# An antibody Fv against a helix and loop surface of a DNA-binding protein

The only cysteine of the target, a DNA-binding protein, sits where a helix gives way to a loop, and both chains of the starting antibody Fv meet it there. The site continues along that loop to a second, glutamate-bearing helix. All structures and outcomes described here are computational predictions, and none comes from an assay.

Target sequence: MSVSREMSEMEIRVLNMIMNCATFDLPIQASEIRIETGLSKRKLEEVIESLRVNFGHPIVAKKMKPNGYYLPRSEEERQAGLAPYRRQILTEQKNLAAVMNVDLEKYWGNSA

Starting design: VH: QVQLQESGPGLVKPSETLSLTCTVSGFSINDGSWHWVRQAPGKGLEWLGVIRQSGAKKYNTPFTSRLTISVDTSKNQFSLKLSSVTAADTAVYYCARLRLLYFDHWGQGTLVTVSS VL: EIVLTQSPDFQSVTPKEKVTITCRASQSIGLNLHWYQQKPDQSPKLLIKHASQLLSGIPSRFSGSGSGTDFTLTINSLEAEDAATYYCQQISNGKITFGQGTKLEIK

In silico complex, binder last:
């Protein structure tokens, strides 16, 4: 769900850079955006999150070489770039569930 | 104070491969996109292609079968090979740095003549 | 592919006059249009980025305007040193295109 506010000047600039400069096979790295905009790593991550969450732009961070940001132009490109991220989330959920499912009293031998 | 300098043979025979190197100084090749642009005598600018430090590359459509761009980060250089050249490939060849959307630095250019 | 069409191809101009060069994109490119000056036997030099942002060190007589498909480079009071060829440039899908160029001569 997008918010009712307008994109900031910086959000527009970052979106424009990704939209015009990047493709799945030619992604742009965060460092390239940061040099052009002067944004810190944290501030750029905030802008990317806002573009995704508040304004619905499907920016993917491709983790396999060549790595970087792009906007997918097909379902295949979207799934290929997101596959490592989805696997990471599933692994973290599995680990969290495994920890949460332990009966701590039984684990430490406390039957009283 | 990025500085870019093209080097390579100024004369290439038809059907052979044109090969150029751009040496980058005053700045790391690790930051930015590195492009080749050419200009035939009396004509306009024609973009050939790009390589990013990551190894990602893209070529202008007419050149996809003949063009190879590569980077050597240890030498702070990137290079161009254009195979099967003809007289139509006679041009001044520029290397240039793109700041995502626009070119902020250009080499001085080198004339390559394709002649038998 | 986005085509950039400049007008005019050539213009003979008098010093101190106002000169207007146009660049038209075949489809909307927002503010993603940049202007270069190329003097004879020299490399291109960036004048204006993002349609209207003048680079540091460029004389204030240069200005740019426009958005979408129609863009203008203006030289308010032409100097003799402004005799050059001017190019517009955009990037889309990682591909660069230039306009065909506009040559300005003094006289």
């Amino acid at each position: 769900m997008s918010v009712s506010r307008e994109m900031s000047e910086m959000e527009i600039r970052v979106l424009n850079m990704i939209m015009n400069c990047a493709t799945f096979d030619l992604p742009i790295q965060a460092s390239e955006i940061r040099i052009e905009t002067g944004l810190s790593k944290r501030k750029l991550e905030e802008v990317i999150e806002s573009l995704r969450v508040n304004f619905g732009h499907p920016i993917v961070a491709k983790k396999m070489k060549p790595n970087g940001y792009y906007l997918p132009r097909s379902e295949e490109e979207r799934q290929a770039g997101l596959a490592p991220y989805r696997r990471q989330i599933l692994t973290e959920q599995k680990n969290l569930a495994a920890v949460m499912n332990v009966d701590l009293e039984k684990y430490w031998g406390n039957s009283a | 104070q990025v500085q870019l300098q093209e080097s390579g043979p100024g004369l290439v025979k038809p059907s052979e491969t044109l090969s150029l190197t751009c040496t980058v100084s005053g700045f790391s090749i690790n930051d930015g996109s590195w492009h080749w642009v050419r200009q035939a005598p009396g004509k306009g600018l024609e973009w050939l292609g790009v390589i990013r430090q990551s190894g990602a590359k893209k070529y202008n459509t007419p050149f996809t079968s003949r063009l190879t761009i590569s980077v050597d980060t240890s030498k702070n250089q990137f290079s161009l090979k254009l195979s099967s050249v003809t007289a139509a490939d006679t041009a001044v060849y520029y290397c240039a740095r793109l700041r995502l959307l626009y070119f902020d630095h250009w080499g001085q250019g080198t004339l390559v003549t394709v002649s038998s | 592919e986005i085509v950039l069409t400049q007008s005019p191809d050539f213009q003979s101009v008098t010093p101190k006059e106002k000169v207007t060069i146009t660049c038209r994109a075949s489809q909307s490119i927002g503010l993603n249009l940049h202007w270069y000056q190329q003097k004879p036997d020299q490399s291109p030099k960036l004048l204006i980025k993002h349609a209207s942002q003048l680079l540091s060190g460029i004389p204030s007589r240069f200005s740019g305007s426009g958005s979408g498909t129609d863009f203008t480079l203006t030289i308010n009071s032409l100097e003799a040193e402004d005799a050059a060829t001017y190019y517009c440039q955009q990037i889309s899908n990682g591909k660069i295109t230039f306009g065909q160029g506009t040559k300005l001569e003094i006289k």

Antibody residues are labelled HC (heavy chain) or LC (light chain) and numbered sequentially along each chain, without an antibody numbering scheme. Unlabelled residues belong to the target. Each variant is built on, and compared with, the best design so far, called the incumbent.

## The I35 edge and the surface around C21

The first variant, G to Y at HC position 32, is predicted to be tolerated, without displacing the incumbent. In CDR-H1, the glycine only grazes E32, whereas the tyrosine rests against I35. Losses elsewhere may offset this contact: HC R52 gives up its hydrogen bond to the P27 backbone, HC L100 leaves I28, and HC L101 leaves C21.

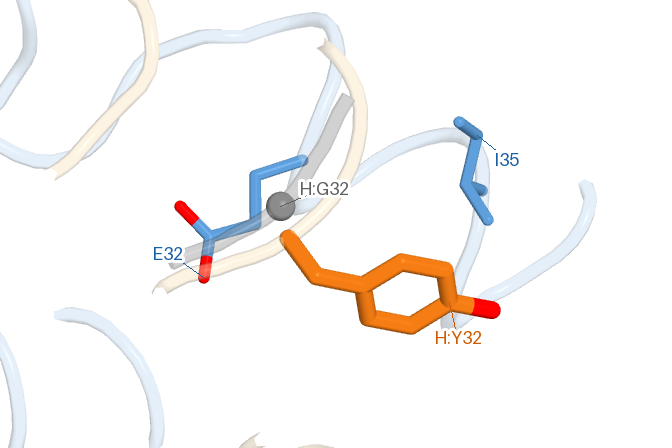
G to Y at HC position 32 beside E32 and I35, with the old side chain in gray, the new one in orange and target residues in blue. Only one of the repeated predictions is pictured each time, with dashes for its possible hydrogen bonds; only those that persist from model to model count as bonds in the text.

G to L at LC position 94 is strongly disfavored by the calculation. This CDR-L3 glycine forms a main-chain hydrogen bond with the backbone of N20, and with leucine the complex cannot be modelled reliably. So close an approach probably leaves little room for a side chain.

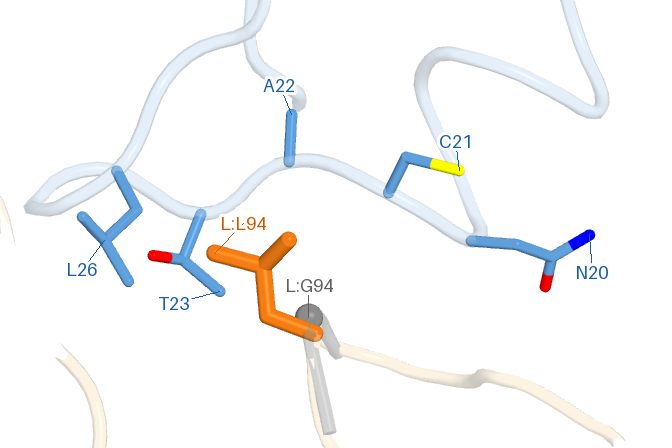
G to L at LC position 94, with N20, C21, A22, T23 and L26.

Combining S to R at HC position 33, V to Y at HC position 50 and K to Q at HC position 58 brings a large predicted loss. In the incumbent, HC S33 lightly brushes E32, while HC V50 and HC K58 of CDR-H2 lie against L26. The variant has no dependable placement on the target. Crowding by the larger arginine and tyrosine is plausible, but no single mutation can be blamed.

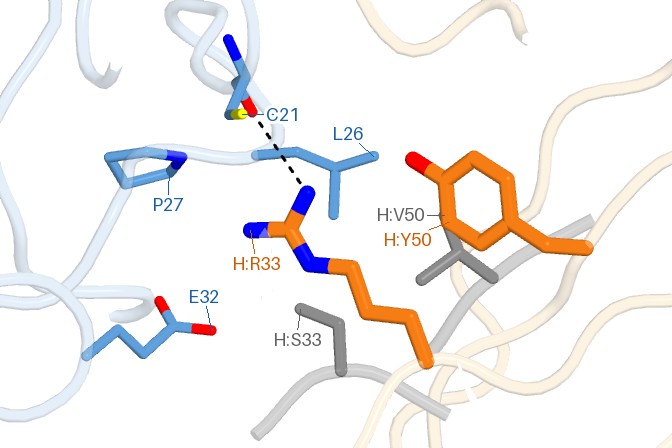
S to R at HC position 33 and V to Y at HC position 50, with C21, L26, P27 and E32.

G to Q at LC position 94 is predicted to impair binding severely. Where glycine pairs with the N20 backbone, glutamine yields no trustworthy model of the complex. A polar side chain thus fares like a hydrophobic one, suggesting that the constraint is space or backbone geometry.

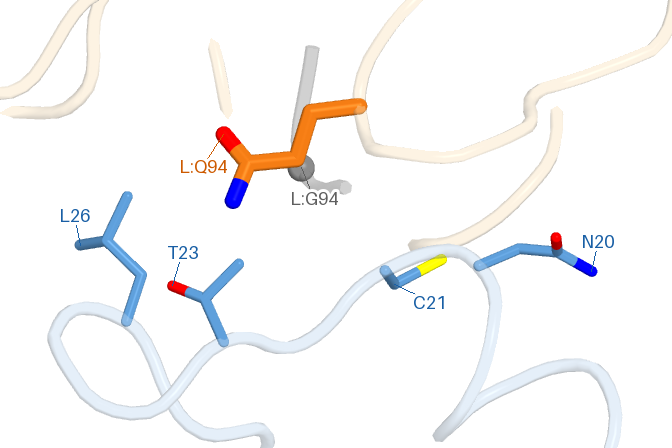
G to Q at LC position 94, with N20, C21, T23 and L26.

The next variant joins G to Y at HC position 32, Y to L at HC position 102 and K to R at LC position 49. It is predicted to be advantageous and becomes the incumbent, carrying all three mutations forward. HC Y32 again reaches I35. In CDR-H3, HC L102 lacks the tyrosine's hydrogen bond and packing with E36, but the backbone of HC L100 now bonds to that glutamate. Meanwhile HC L100 leaves M17, and HC R52 loses its L26 packing and P27 hydrogen bond. LC position 49, in the framework, has no persistent target contact before or after. Because HC Y32 alone is neutral, the gain appears to require at least one of the other mutations.

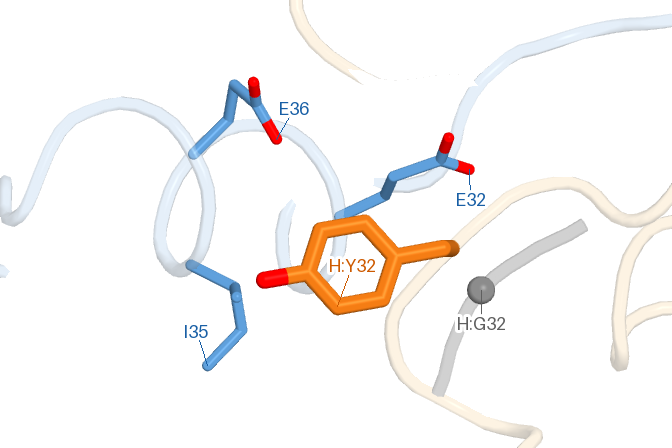
G to Y at HC position 32, with E32, I35 and E36.

## The L26 loop and its flanking helices

K to Y at HC position 58 is expected to hurt. Both side chains lie against L26, but with tyrosine, HC V50 and HC A56 lose contact with that leucine and HC R52 leaves I28. The ring may disturb the fit around L26. New hydrogen bonds from HC R52 to the P27 backbone and from HC R99 to the E36 backbone do not compensate, nor does contact between HC Q53 and E32.

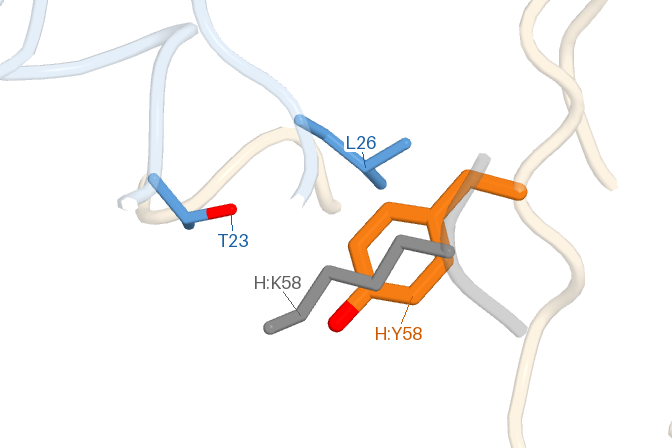
K to Y at HC position 58, beside T23 and L26.

Together, D to P at HC position 31 and G to N at LC position 94 are predicted to be highly damaging. The original residues engage I35 and the N20 backbone, respectively, and the variant finds no convincing arrangement. Proline may constrain CDR-H1, although the earlier variants suggest that losing the glycine could suffice.

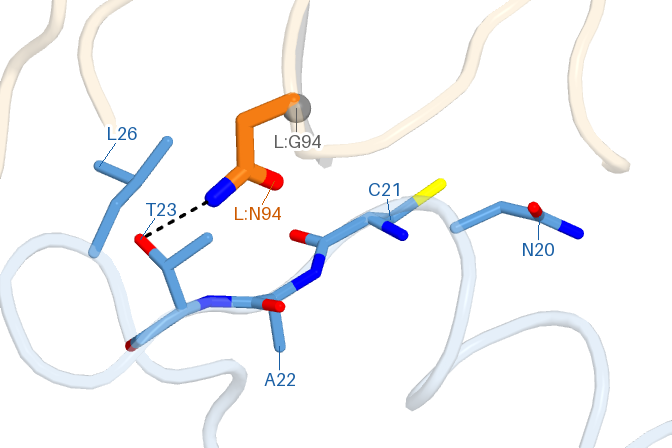
G to N at LC position 94, with N20, C21, A22, T23 and L26.

Q to L at HC position 53, L to S at HC position 101 and G to V at LC position 94 jointly give a large predicted loss. The complex is too uncertain to interpret. In the incumbent, HC Q53 only skims Q29, and HC L101 lightly touches N16, N20 and C21. A branched valine at the close approach to N20 is the likeliest cause, though it is not isolated here.

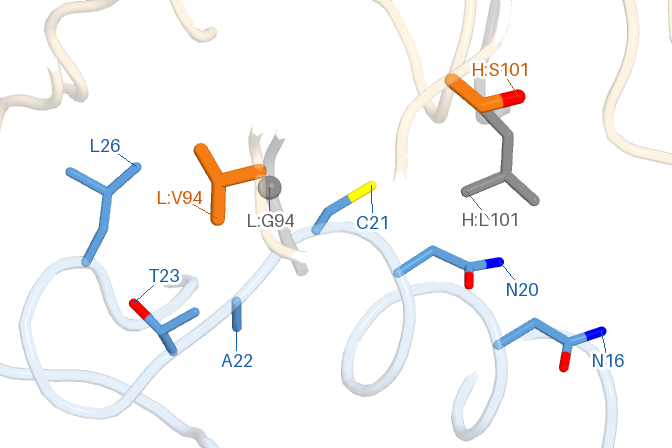
G to V at LC position 94 and L to S at HC position 101, with N16, N20, C21 and the adjoining loop.

D to E at HC position 31 is neutral in the calculation, so the aspartate stays. Either acid rests against I35, and the extra methylene seems to matter little.

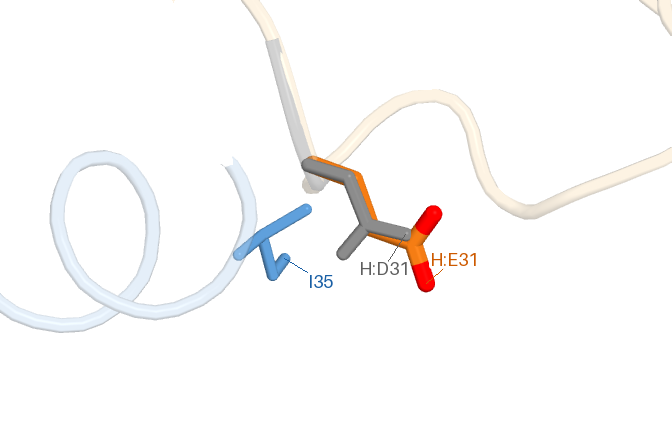
D to E at HC position 31, beside I35.

Pairing Y to K at HC position 32 with R to K at HC position 52 is expected to hurt greatly. In the incumbent, HC Y32 meets I35, while HC R52 hydrogen-bonds to the backbones of C21 and L26, lies along I28 and forms a salt bridge with E32. The variant cannot be placed with confidence. Lysine keeps arginine's charge but lacks its broad array of hydrogen-bond donors, which may explain the result, although losing the tyrosine could contribute.

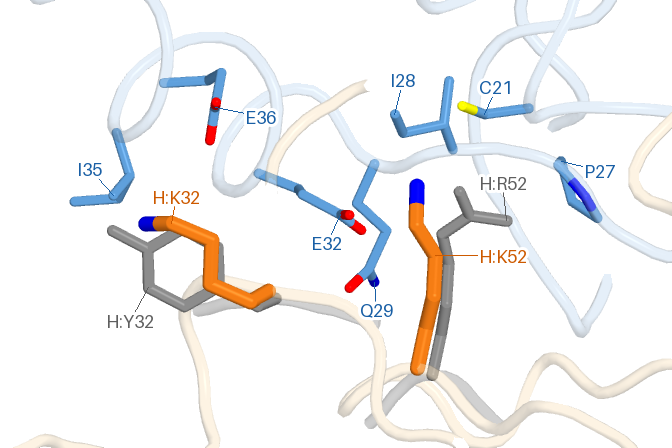
R to K at HC position 52 and Y to K at HC position 32, laid onto the earlier design's pose, with C21, I28, E32 and I35.

R to L at HC position 52, on its own, is heavily disfavored by the calculation. Leucine can supply neither the hydrogen bonds to C21 and L26 nor the salt bridge to E32, and no reliable complex emerges. Hydrophobic packing alone appears insufficient here.

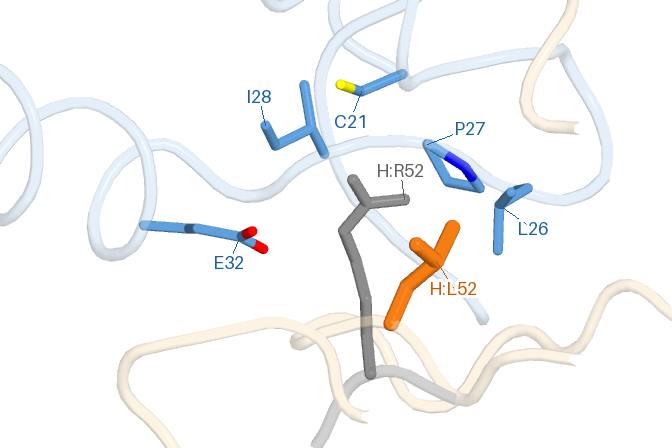
R to L at HC position 52, laid onto the earlier design's pose, with C21, L26, P27, I28 and E32.

## The rim at Q29 and E36

Q to S at HC position 53, with R to K at LC position 49, is predicted to improve binding. Both pass into the new incumbent, restoring the starting LC sequence. Serine, like glutamine, scarcely reaches Q29, and LC position 49 still makes no lasting contact. Elsewhere, HC R99 loses its salt bridge with E36. The contacts do not explain this gain.

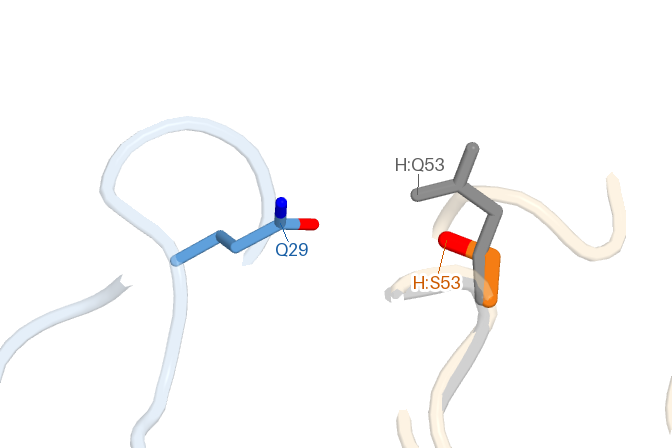
Q to S at HC position 53, beside Q29.

L to D at HC position 100 yields a predicted gain and is carried forward. The residue's backbone still hydrogen-bonds to E36, but the leucine's packing gives way to a negative charge near that glutamate. HC R99 also comes close to the similarly charged R13, and HC Y32 loses contact with E36. Such changes would ordinarily be unfavorable, so the reason for the gain remains unclear.

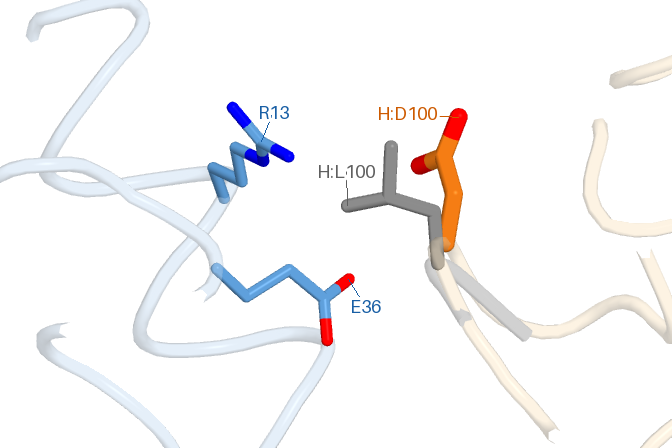
L to D at HC position 100, with R13 and E36.

## The surface between C21 and I35

R to K at HC position 52 with R to V at HC position 99 is predicted to be very damaging. HC K52 keeps the E32 salt bridge and touches L26, but it leaves I28 and bonds to the backbone of P27 instead of those of C21 and L26. HC V50 and HC A56 also lose L26. HC V99 hardly reaches E36, against which the arginine rests. Relief of the like-charge pairings at R13 and E36 does not rescue the variant. Positive charge alone may be inadequate at HC position 52, though the two mutations cannot be separated.

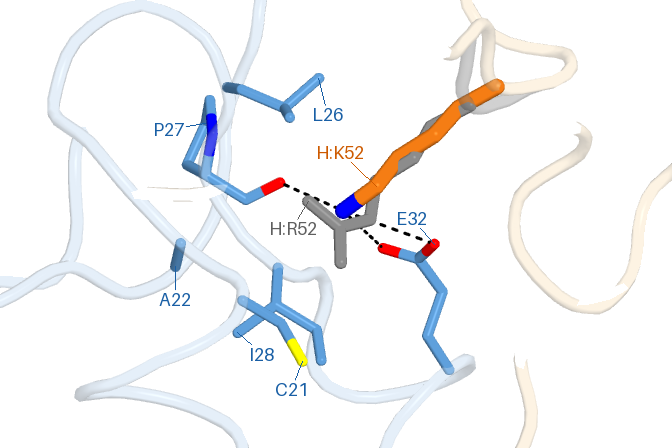
R to K at HC position 52, with C21, L26, P27, I28 and E32.

With R to Y at HC position 52 and N to Q at LC position 32, predicted binding falls sharply. No credible complex remains to inspect. LC N32, in CDR-L1, only grazes N20, so suspicion rests mainly on losing the arginine's network with C21, L26, I28 and E32.

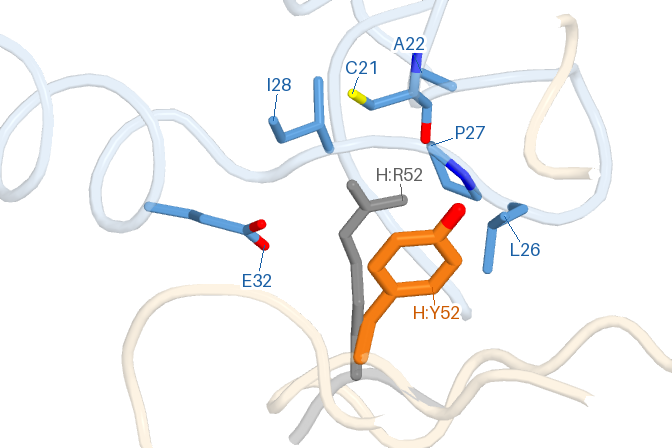
R to Y at HC position 52, laid onto the earlier design's pose, with C21, L26, I28 and E32.

D to Y at HC position 31 plus S to L at HC position 53 is disfavored by the calculation. Tyrosine meets I35 as aspartate does, and neither residue at HC position 53 holds a steady contact. HC Y32 gains packing with E36, and HC S54 with Q29, so the contacts leave the loss unexplained.

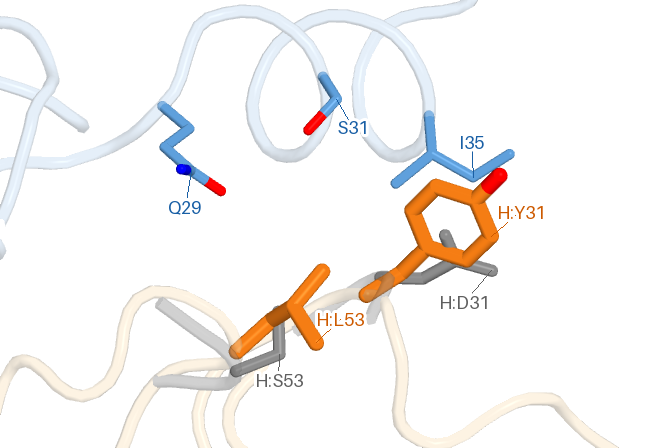
D to Y at HC position 31 and S to L at HC position 53, with Q29, S31 and I35.

R to Y at HC position 52 alone produces a large predicted loss. The arginine's bridge from the C21 and L26 backbones to E32 gives way to an unresolved complex, even without the LC mutation. A rigid, neutral phenol presumably cannot reproduce those interactions.

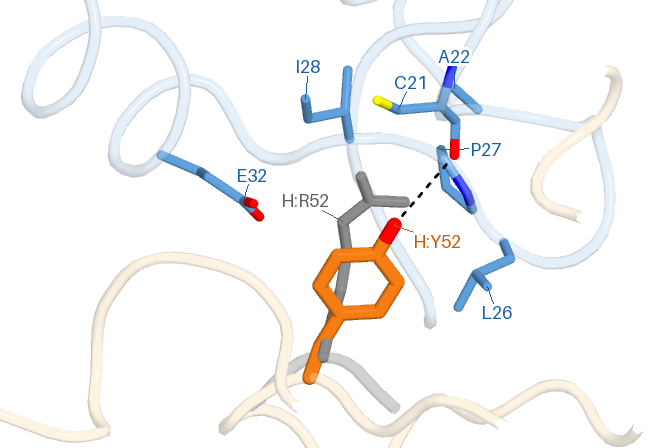
R to Y at HC position 52, overlaid on the earlier design's pose, with C21, A22, L26, P27, I28 and E32.

## The interface as a whole

The best design is the variant that introduces HC D100. The calculation favors it strongly over the start and models its interface with confidence. Its mutations all lie in HC: G to Y at position 32, Q to S at position 53, L to D at position 100 and Y to L at position 102.

Final design: VH: QVQLQESGPGLVKPSETLSLTCTVSGFSINDYSWHWVRQAPGKGLEWLGVIRSSGAKKYNTPFTSRLTISVDTSKNQFSLKLSSVTAADTAVYYCARLRDLLFDHWGQGTLVTVSS VL: EIVLTQSPDFQSVTPKEKVTITCRASQSIGLNLHWYQQKPDQSPKLLIKHASQLLSGIPSRFSGSGSGTDFTLTINSLEAEDAATYYCQQISNGKITFGQGTKLEIK

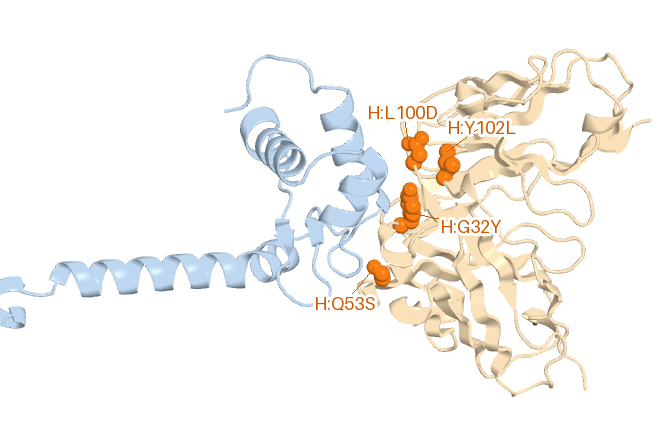
The final complex, with the target in pale blue, the binder in pale orange and side chains that differ from the start as orange spheres.

Above all, the predictions favor a binder that engages the target's backbone around C21. Arginine at HC position 52 links the C21 and L26 backbones to E32. Glycine at LC position 94 pairs with the N20 backbone, as does LC N93, which also bonds to R73, while LC I91 covers N20 and C21. HC V50, HC A56 and HC K58 surround L26, and variants that put an aromatic ring in this group are disfavored.

Along the second helix the predictions allow more freedom. Either acid serves at HC position 31 beside I35, and aspartate is preferred to leucine at HC position 100, whose backbone bonds to E36. HC Y32, HC S53 and HC L102 show gains only in combination with other mutations. The changes most clearly to be avoided, on these predictions, are replacing HC R52 and adding a side chain at LC position 94.